# A nanobody on the helix and strand surface of a Bellilinea nucleotidyltransferase

The binder covered a largely hydrophobic helical face of a nucleotidyltransferase from Bellilinea, together with a neighbouring strand and nearby helices and loops. All structures and outcomes here came from prediction rather than measurement.

Target sequence: MTAMDLEEIRRYVPQIYQIAAKFGISKIFIVGSVARGDQTLHSDLDLLIEIEEGTPLFNVAGFAYECERLIGKKIDVIPLSVIEKQSDQNFYKKIRKEAVPI

Starting nanobody: QVQLVESGGGLVQAGGSLRLSCAASGFTISDSIMAWYRQAPGKEREWVAAIIVSGGETRYADSVKGRFTISRDNAKNTVYLQMNSLKPEDTAVYYCNVFRFRGYKHSTLYWGQGTQVTVSA

The two are predicted to dock like this:
Amino acid sequence: MTAMDLEEIRRYVPQIYQIAAKFGISKIFIVGSVARGDQTLHSDLDLLIEIEEGTPLFNVAGFAYECERLIGKKIDVIPLSVIEKQSDQNFYKKIRKEAVPI
Amino acid sequence: QVQLVESGGGLVQAGGSLRLSCAASGFTISDSIMAWYRQAPGKEREWVAAIIVSGGETRYADSVKGRFTISRDNAKNTVYLQMNSLKPEDTAVYYCNVFRFRGYKHSTLYWGQGTQVTVSA
């Protein structure tokens, strides 16, 4: 298998959003190497997510698990609320700029 | 390097108890959600219990409520699963996992290798 690029990930989008609805995830963005187009066979798939108000943090772990099983690649799922708590706001701004909605 | 090592599995008679341990290395568990999953032969892996380590909030699958307790010991960087009133249906390989809320470059989901629990009638 070649490295999974953005176009290949978009084929999973309907199924990813089925999982998202189950776990209270409202928006999903690709970030990291896949968003930049420099992914390798060993690259994780990095997802930046928006969580519906009131969604338990346990649900984020469940979402990550089911997406990993769906796609067959290691998934790094990062909630916006977690990044917003980081002291380095320049890092947050850079991530938001590279993020590709799906 | 993040590693999770499960221990404490074994053979036990129905009605008995076992305590599973999940020792973490390469990170501090305090900023994570840790969970136990299990997989019986011929079945899909299913969630059992979870803990938000910092605050101690816990959740359980309906099939284990009242019988299993997840807990942590931050000083030992370890999470436990106390399993009481065991049934043959609890027979499975038990896996510990961690979901970490870290910056963009950290992987957020890691698994241990599993420990076998066998409950005889």
């Amino acid at each position: 298998m070649t490295a999974m690029d953005l176009e290949e990930i978009r084929r999973y989008v309907p199924q990813i959003y089925q999982i998202a609805a189950k776990f209270g995830i409202s928006k999903i963005f690709i970030v990291g190497s896949v968003a930049r187009g420099d992914q390798t066979l060993h690259s994780d798939l990095d997802l930046l997510i928006e969580i519906e108000e009131g969604t338990p943090l346990f649900n984020v772990a469940g979402f990550a698990y089911e997406c990993e099983r769906l796609i067959g690649k290691k998934i790094d799922v990062i909630p916006l609320s977690v990044i917003e708590k980081q002291s380095d706001q320049n890092f947050y701004k850079k991530i938001r700029k590279e993020a590709v909605p799906i | 390097q993040v590693q999770l090592v499960e221990s404490g599995g074994g053979l036990v008679q129905a009605g008995g108890s076992l305590r599973l341990s999940c020792a973490a290395s390469g990170f501090t568990i305090s900023d994570s959600i840790m969970a136990w999953y299990r997989q019986a032969p011929g079945k899909e892996r299913e969630w059992v219990a979870a803990i938000i380590v910092s605050g101690g909030e816990t959740r359980y699958a309906d099939s284990v409520k009242g019988r299993f307790t997840i807990s942590r010991d931050n000083a030992k960087n370890t999470v436990y699963l106390q399993m009481n009133s065991l049934k043959p249906e609890d027979t499975a390989v038990y896996y510990c996992n961690v979901f970490r809320f870290r910056g963009y470059k950290h992987s957020t989901l890691y698994w241990g290798q599993g420990t076998q629990v066998t409950v005889s009638a």

Numbering is sequential along each chain and follows no antibody scheme. Each step altered the current lead, the best design up to that point.

## The CDR2 and CDR3 contacts

In step 1, with R59N+L109Y in place, predicted binding was weaker than for the starting design. The binder's Arg59 had rested against target Pro56 and Phe58, while its Leu109 lay on target Ala64 and Tyr65 and made a backbone hydrogen bond to Lys74. The variant could not be placed reliably, so its contacts were unknown.

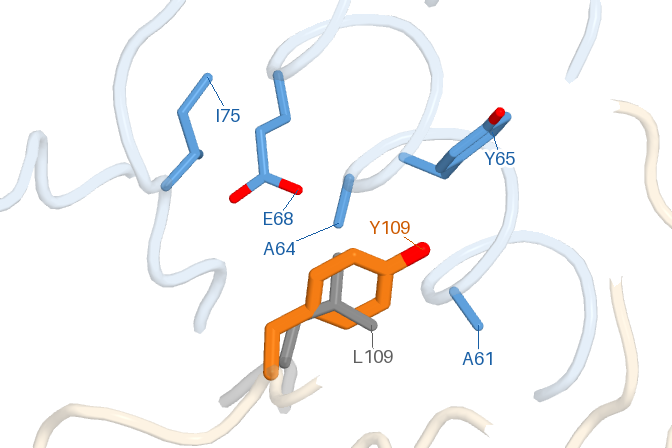
L109Y is shown near Ala64, Tyr65 and Glu68, with the old side chain gray, the new one orange and target residues blue. Only one of the repeated predictions is pictured each time, with dashes for its possible hydrogen bonds; only those that persist from model to model count as bonds in the text.

Step 2 tested R59I+S107K, and the computed verdict was strongly detrimental. Arg59 was again replaced, and Ser107 in CDR3, which had grazed target Asp76, became long and cationic. No dependable model emerged to show which change did the harm.

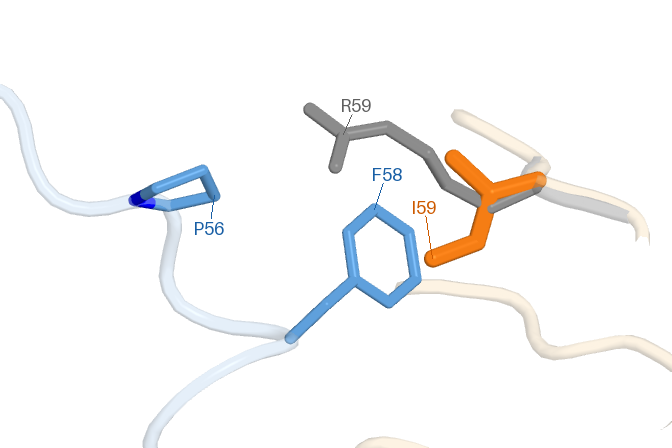
R59I is shown beside target Pro56 and Phe58, with the variant laid onto the earlier pose.

Step 3, E57D+S107V, read as a loss for predicted binding. It shortened CDR2's Glu57, which had leaned on target Phe58, and removed the hydroxyl at binder position 107. An uncertain pose left the cause open.

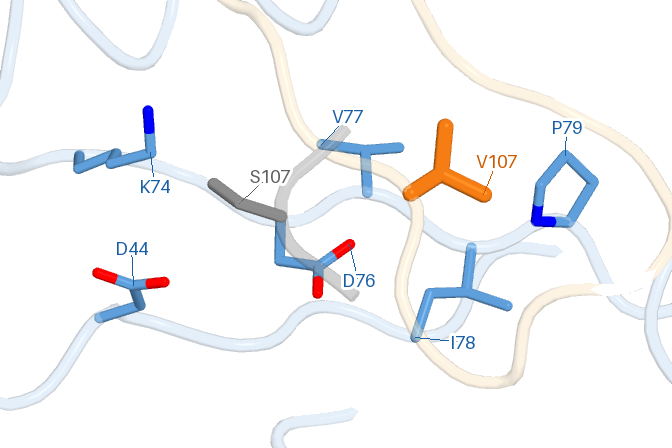
S107V is overlaid on the earlier pose near target Asp76 and Val77.

With L109W alone, in step 4, modelled binding was weaker than for the current lead. The new contacts were unresolved, but an indole may have been too bulky for the place leucine occupied on target Ala64 and Tyr65.

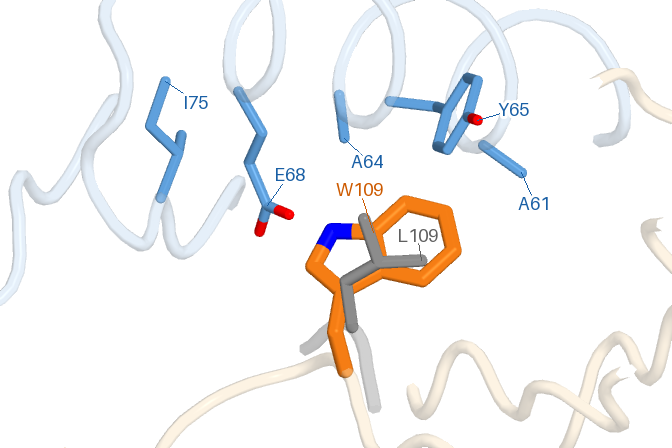
L109W is shown with target Ala64, Tyr65 and Glu68.

For I52F, in step 5, the predicted effect was strongly detrimental. Ile52 in CDR2 had lain against target Phe58. A second ring might in principle have stacked there, but no trustworthy complex formed, possibly because of crowding.

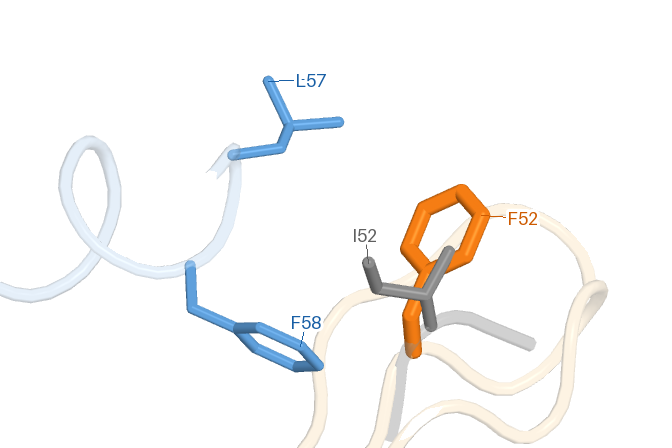
I52F is shown beside target Leu57 and Phe58.

Step 6, I33L+F101R+L109S, amounted to a large loss in computed binding. It altered three hydrophobic contacts: CDR1's Ile33 on target Leu57 and Phe58, CDR3's Phe101 on target Leu57, Pro79 and Val82, and Leu109 on the target helix. Arginine and serine probably suited these surfaces poorly, although the binding mode was undetermined. The starting design remained the current lead.

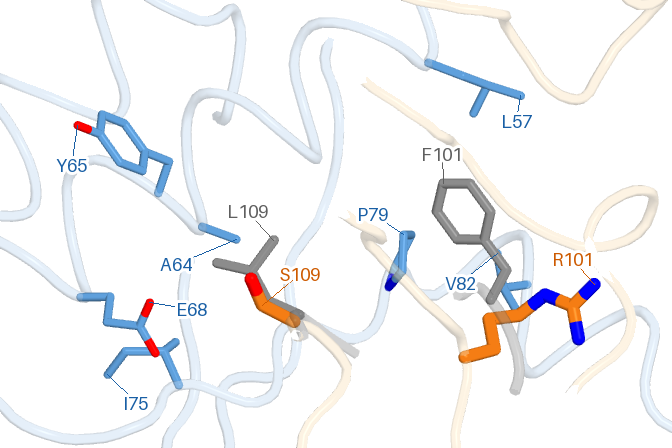
F101R+L109S is overlaid on the earlier pose near target Leu57, Ala64, Tyr65 and Pro79.

## The CDR3 loop and the surface around target Leu57

With R102M+Y104L in place, in step 7, predicted binding was about the same as for the current lead, and neither change was kept. In CDR3, Arg102 had lacked a stable partner, and methionine only brushed target Gln86. Leu104 met target Ile78 and Phe91 as tyrosine had, suggesting that an aliphatic side chain could serve there in this design.

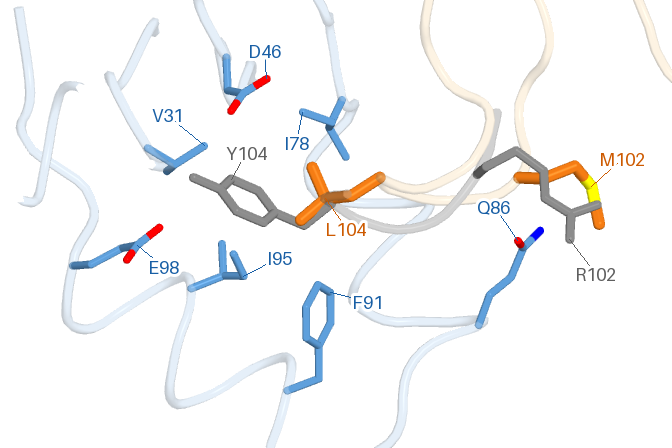
R102M+Y104L is shown with target Ile78, Gln86 and Phe91.

Step 8 tested D31E+I33V+I52E; the computed verdict was beneficial, and the variant became the current lead. Binder position 31 made no lasting contact in either form, and Val33 kept isoleucine's contacts with target Leu57 and Phe58. Glu52 lay against both of those target residues and added hydrogen bonds to their backbone.

Leu57 and Phe58 begin a target helix, where exposed backbone amides typically welcome a carboxylate. Such helix capping was a plausible source of the gain, though the three changes were not separated.

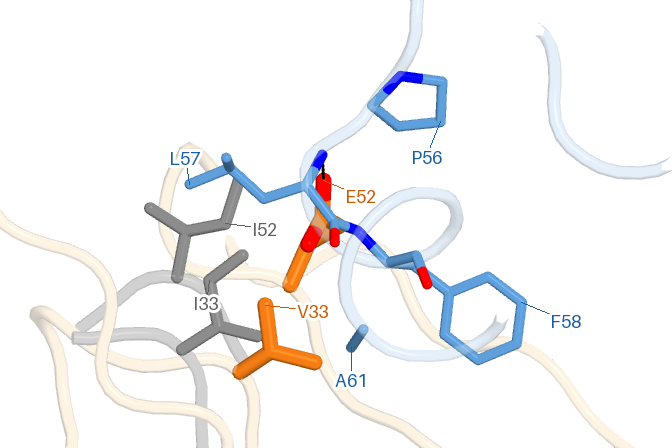
I33V+I52E is shown with target Pro56, Leu57 and Phe58.

Step 9, F101L+T108A, was a gain for predicted binding, and both changes were carried forward. Leu101 reached the same target residues as phenylalanine had: Leu57, Pro79 and Val82. Binder Thr108 had rested on target Lys74, whereas alanine only skimmed Lys74, Ile75 and Asp76. Smaller side chains may have let CDR3 settle more easily, but the contacts gave no clear reason.

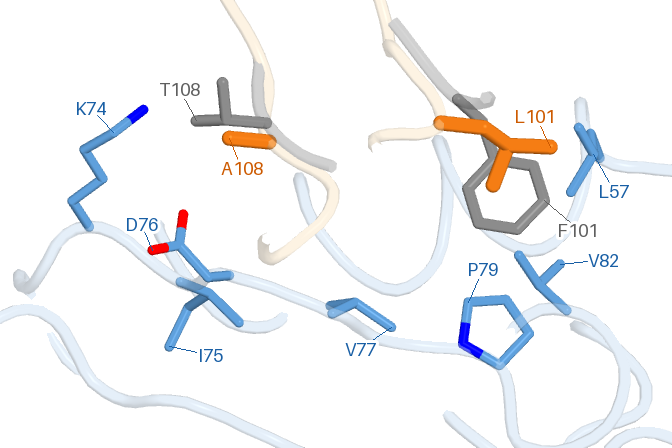
F101L+T108A is shown with target Leu57, Lys74, Asp76 and Pro79.

With R102E in place, in step 10, modelled binding was far stronger, and this variant became the current lead. Neither arginine nor glutamate held a persistent contact with the target. Elsewhere, binder His106 gained a hydrogen bond to target Asp76, and binder Leu101 lost touch with target Pro79. The charge reversal presumably acted indirectly, through loop shape or longer-range electrostatics.

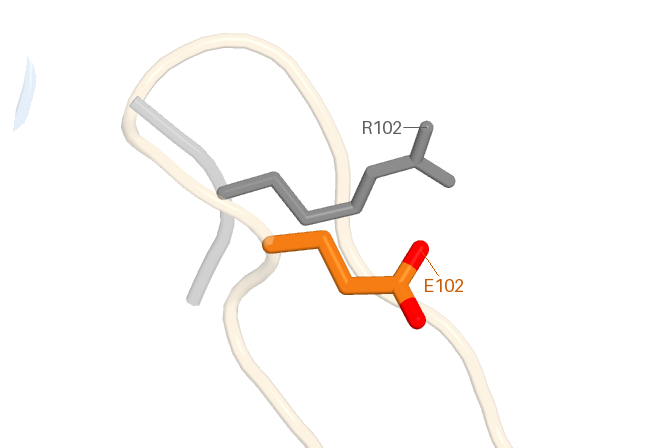
R102E is shown with no target residue close enough to be drawn.

## Along the target helix from Tyr65 to Phe58

For L109K, in step 11, the computed verdict was strongly detrimental. Leucine had covered target Ala64 and Tyr65, while lysine left them and only grazed target Lys74. A hydrophobic contact had been traded for a charge near a like charge, which probably explained the cost.

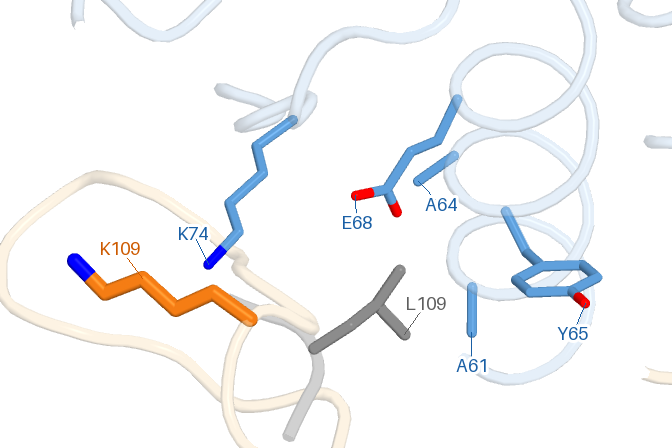
L109K is shown with target Ala64, Tyr65 and Lys74.

Step 12, E52L+G103Y, read as a large loss for predicted binding. Leucine could not supply Glu52's hydrogen bonds to the target backbone, and tyrosine added bulk where CDR3's flexible Gly103 had lightly touched target Val82. Either could have mattered, and the variant had no reliable placement.

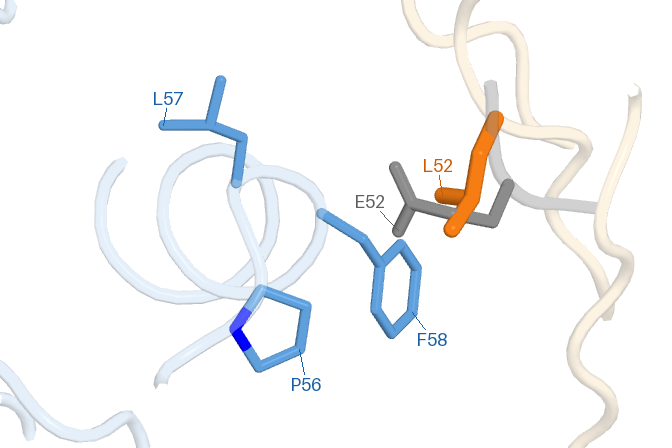
E52L is shown beside target Pro56, Leu57 and Phe58.

With R59L in place, in step 13, expected binding was about the same as for the current lead, which was retained. Arginine's contact with target Phe58 disappeared, and binder His106 settled against target Asp76. Arg59 therefore looked dispensable here, hinting that its partner changes mattered in steps 1 and 2, though those used other replacements in an earlier design.

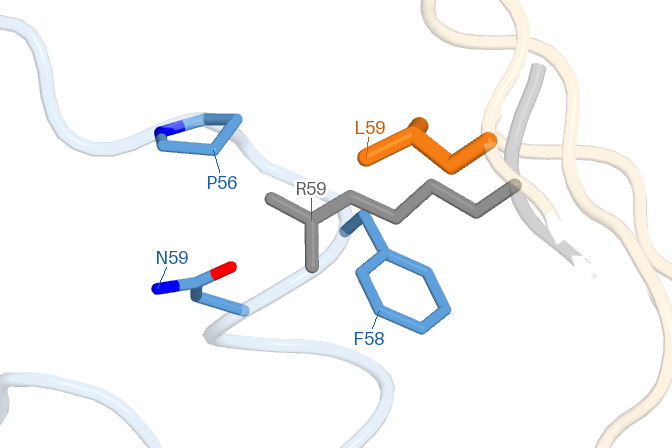
R59L is shown with target Pro56, Phe58 and Asn59.

## CDR3 on the target strand and its surroundings

Step 14 tested E31D+H106L+L109S, and the predicted effect was strongly detrimental. Binder position 31 still had no regular partner. Leu106 gave up histidine's hydrogen bond to target Asp76, but met target Leu57, Val77 and Pro79 and paired its backbone with that of Val77. Ser109 left target Ala64 and Tyr65 for a hydrogen bond to Lys74.

Other loop contacts shifted too: binder Lys105 exchanged target Phe91 for a salt bridge with Asp46, and binder Leu101 lost target Leu57. The new contacts evidently did not repay those lost.

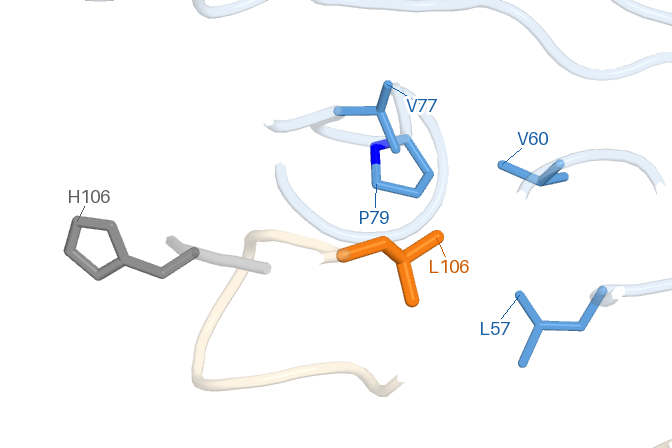
H106L is shown near target Leu57, Val77 and Pro79, with the old binder laid onto the new pose.

Step 15, Y104L+H106L+L109N, came out as a large loss in computed binding. Leu104 stayed on target Gln86 and Phe91 but lacked tyrosine's hydrogen bond to Asp88, a bond that had not been at stake in step 7. Leu106 again traded target Asp76 for Val77, and Asn109 made only glancing contact with the target helix. No single change could be blamed.

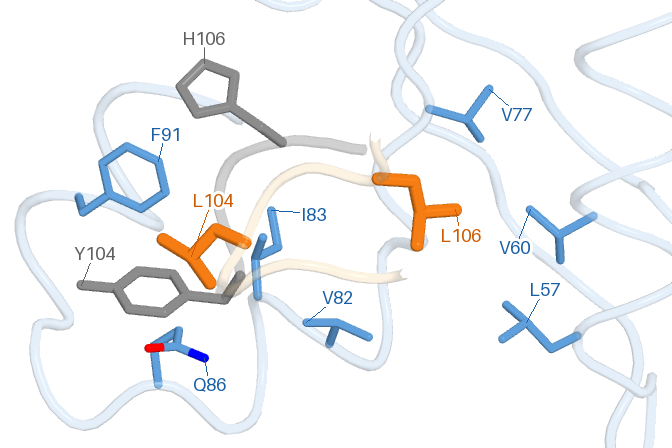
Y104L+H106L is shown with target Val77, Gln86 and Phe91.

With L109D in place, in step 16, predicted binding was far weaker than for the current lead. Aspartate lost the contacts with target Ala64 and Tyr65 and lay against Lys74, close to the like charge of target Glu68. Binder His106 also lost its hydrogen bond to target Asp76. Since both charges had now fared badly at position 109, lost hydrophobic contact was the likeliest common cause.

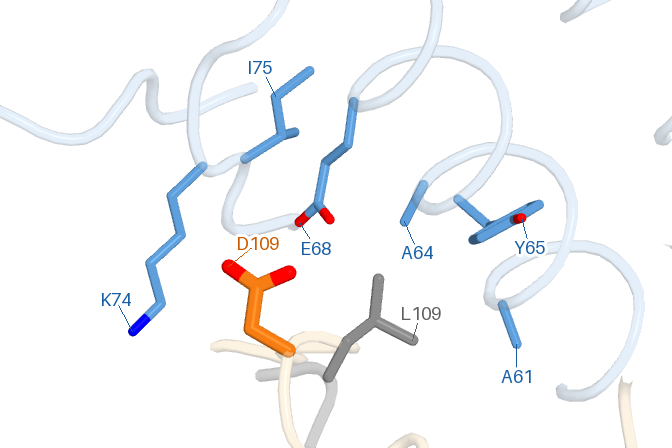
L109D is shown with target Ala64, Tyr65, Glu68 and Lys74.

For E52Q+Y104F, in step 17, the computed verdict was strongly detrimental. Gln52 still touched target Leu57 and Phe58 but no longer hydrogen-bonded to their backbone. Phe104 lay on target Phe91 and Ile95, without the hydroxyl that had bonded to Asp88. Binder Trp47 also lost target Phe58, which binder Glu57 now touched. Both changes nearly preserved size, suggesting that the polar groups mattered, though their shares were unknown.

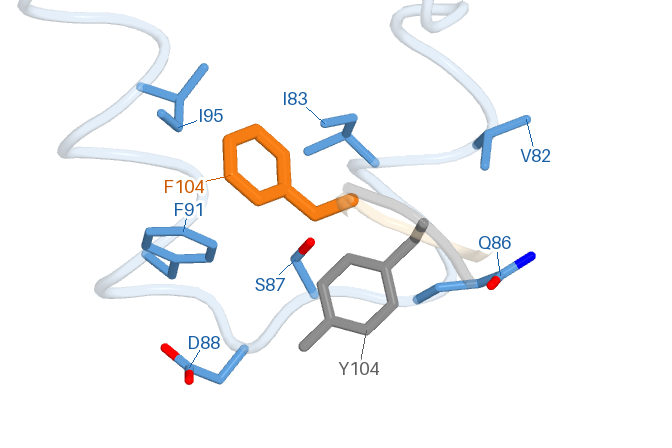
Y104F is shown with target Asp88, Phe91 and Ile95.

## The whole interface

The best design was the lead from step 10. It carried D31E+I33V+I52E+F101L+R102E+T108A and was predicted to bind far better than the starting nanobody, with a confidently modelled interface.

Final nanobody: QVQLVESGGGLVQAGGSLRLSCAASGFTISESVMAWYRQAPGKEREWVAAIEVSGGETRYADSVKGRFTISRDNAKNTVYLQMNSLKPEDTAVYYCNVFRLEGYKHSALYWGQGTQVTVSA

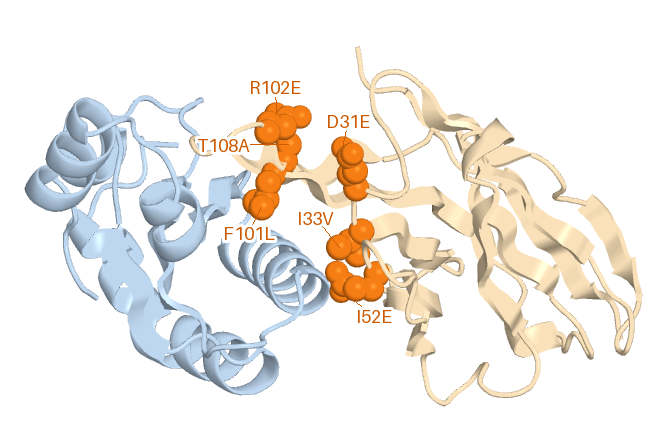
The final complex is shown with the target pale blue, the binder pale orange and the side chains that differ from the start as orange spheres.

The predictions favored hydrophobic cover along the target helix. Binder Val33, Trp47 and Ala50 surrounded target Phe58, binder Phe99 and Leu101 met target Leu57, and framework Tyr37 and Trp111 lay against target Tyr65. Binder position 109, over target Ala64 and Tyr65, did best with a medium-sized aliphatic side chain, and every variant that replaced its leucine fared worse.

Around that core, they favored well-placed polar groups on the binder: Glu52 at the start of the target helix, Tyr104 and Lys105 at target Asp88, and His106 and Ser107 along the strand at target Asp76 and Val77. Support for these came from modelled contacts and combined changes. Glutamate was far preferable to arginine at binder position 102 despite having no steady partner, while position 59 tolerated leucine.

The predictions argued against charge or a bulky ring at binder position 109, against phenylalanine at 52, and, less directly, against removing the hydrogen-bonding groups at 52, 104 and 106.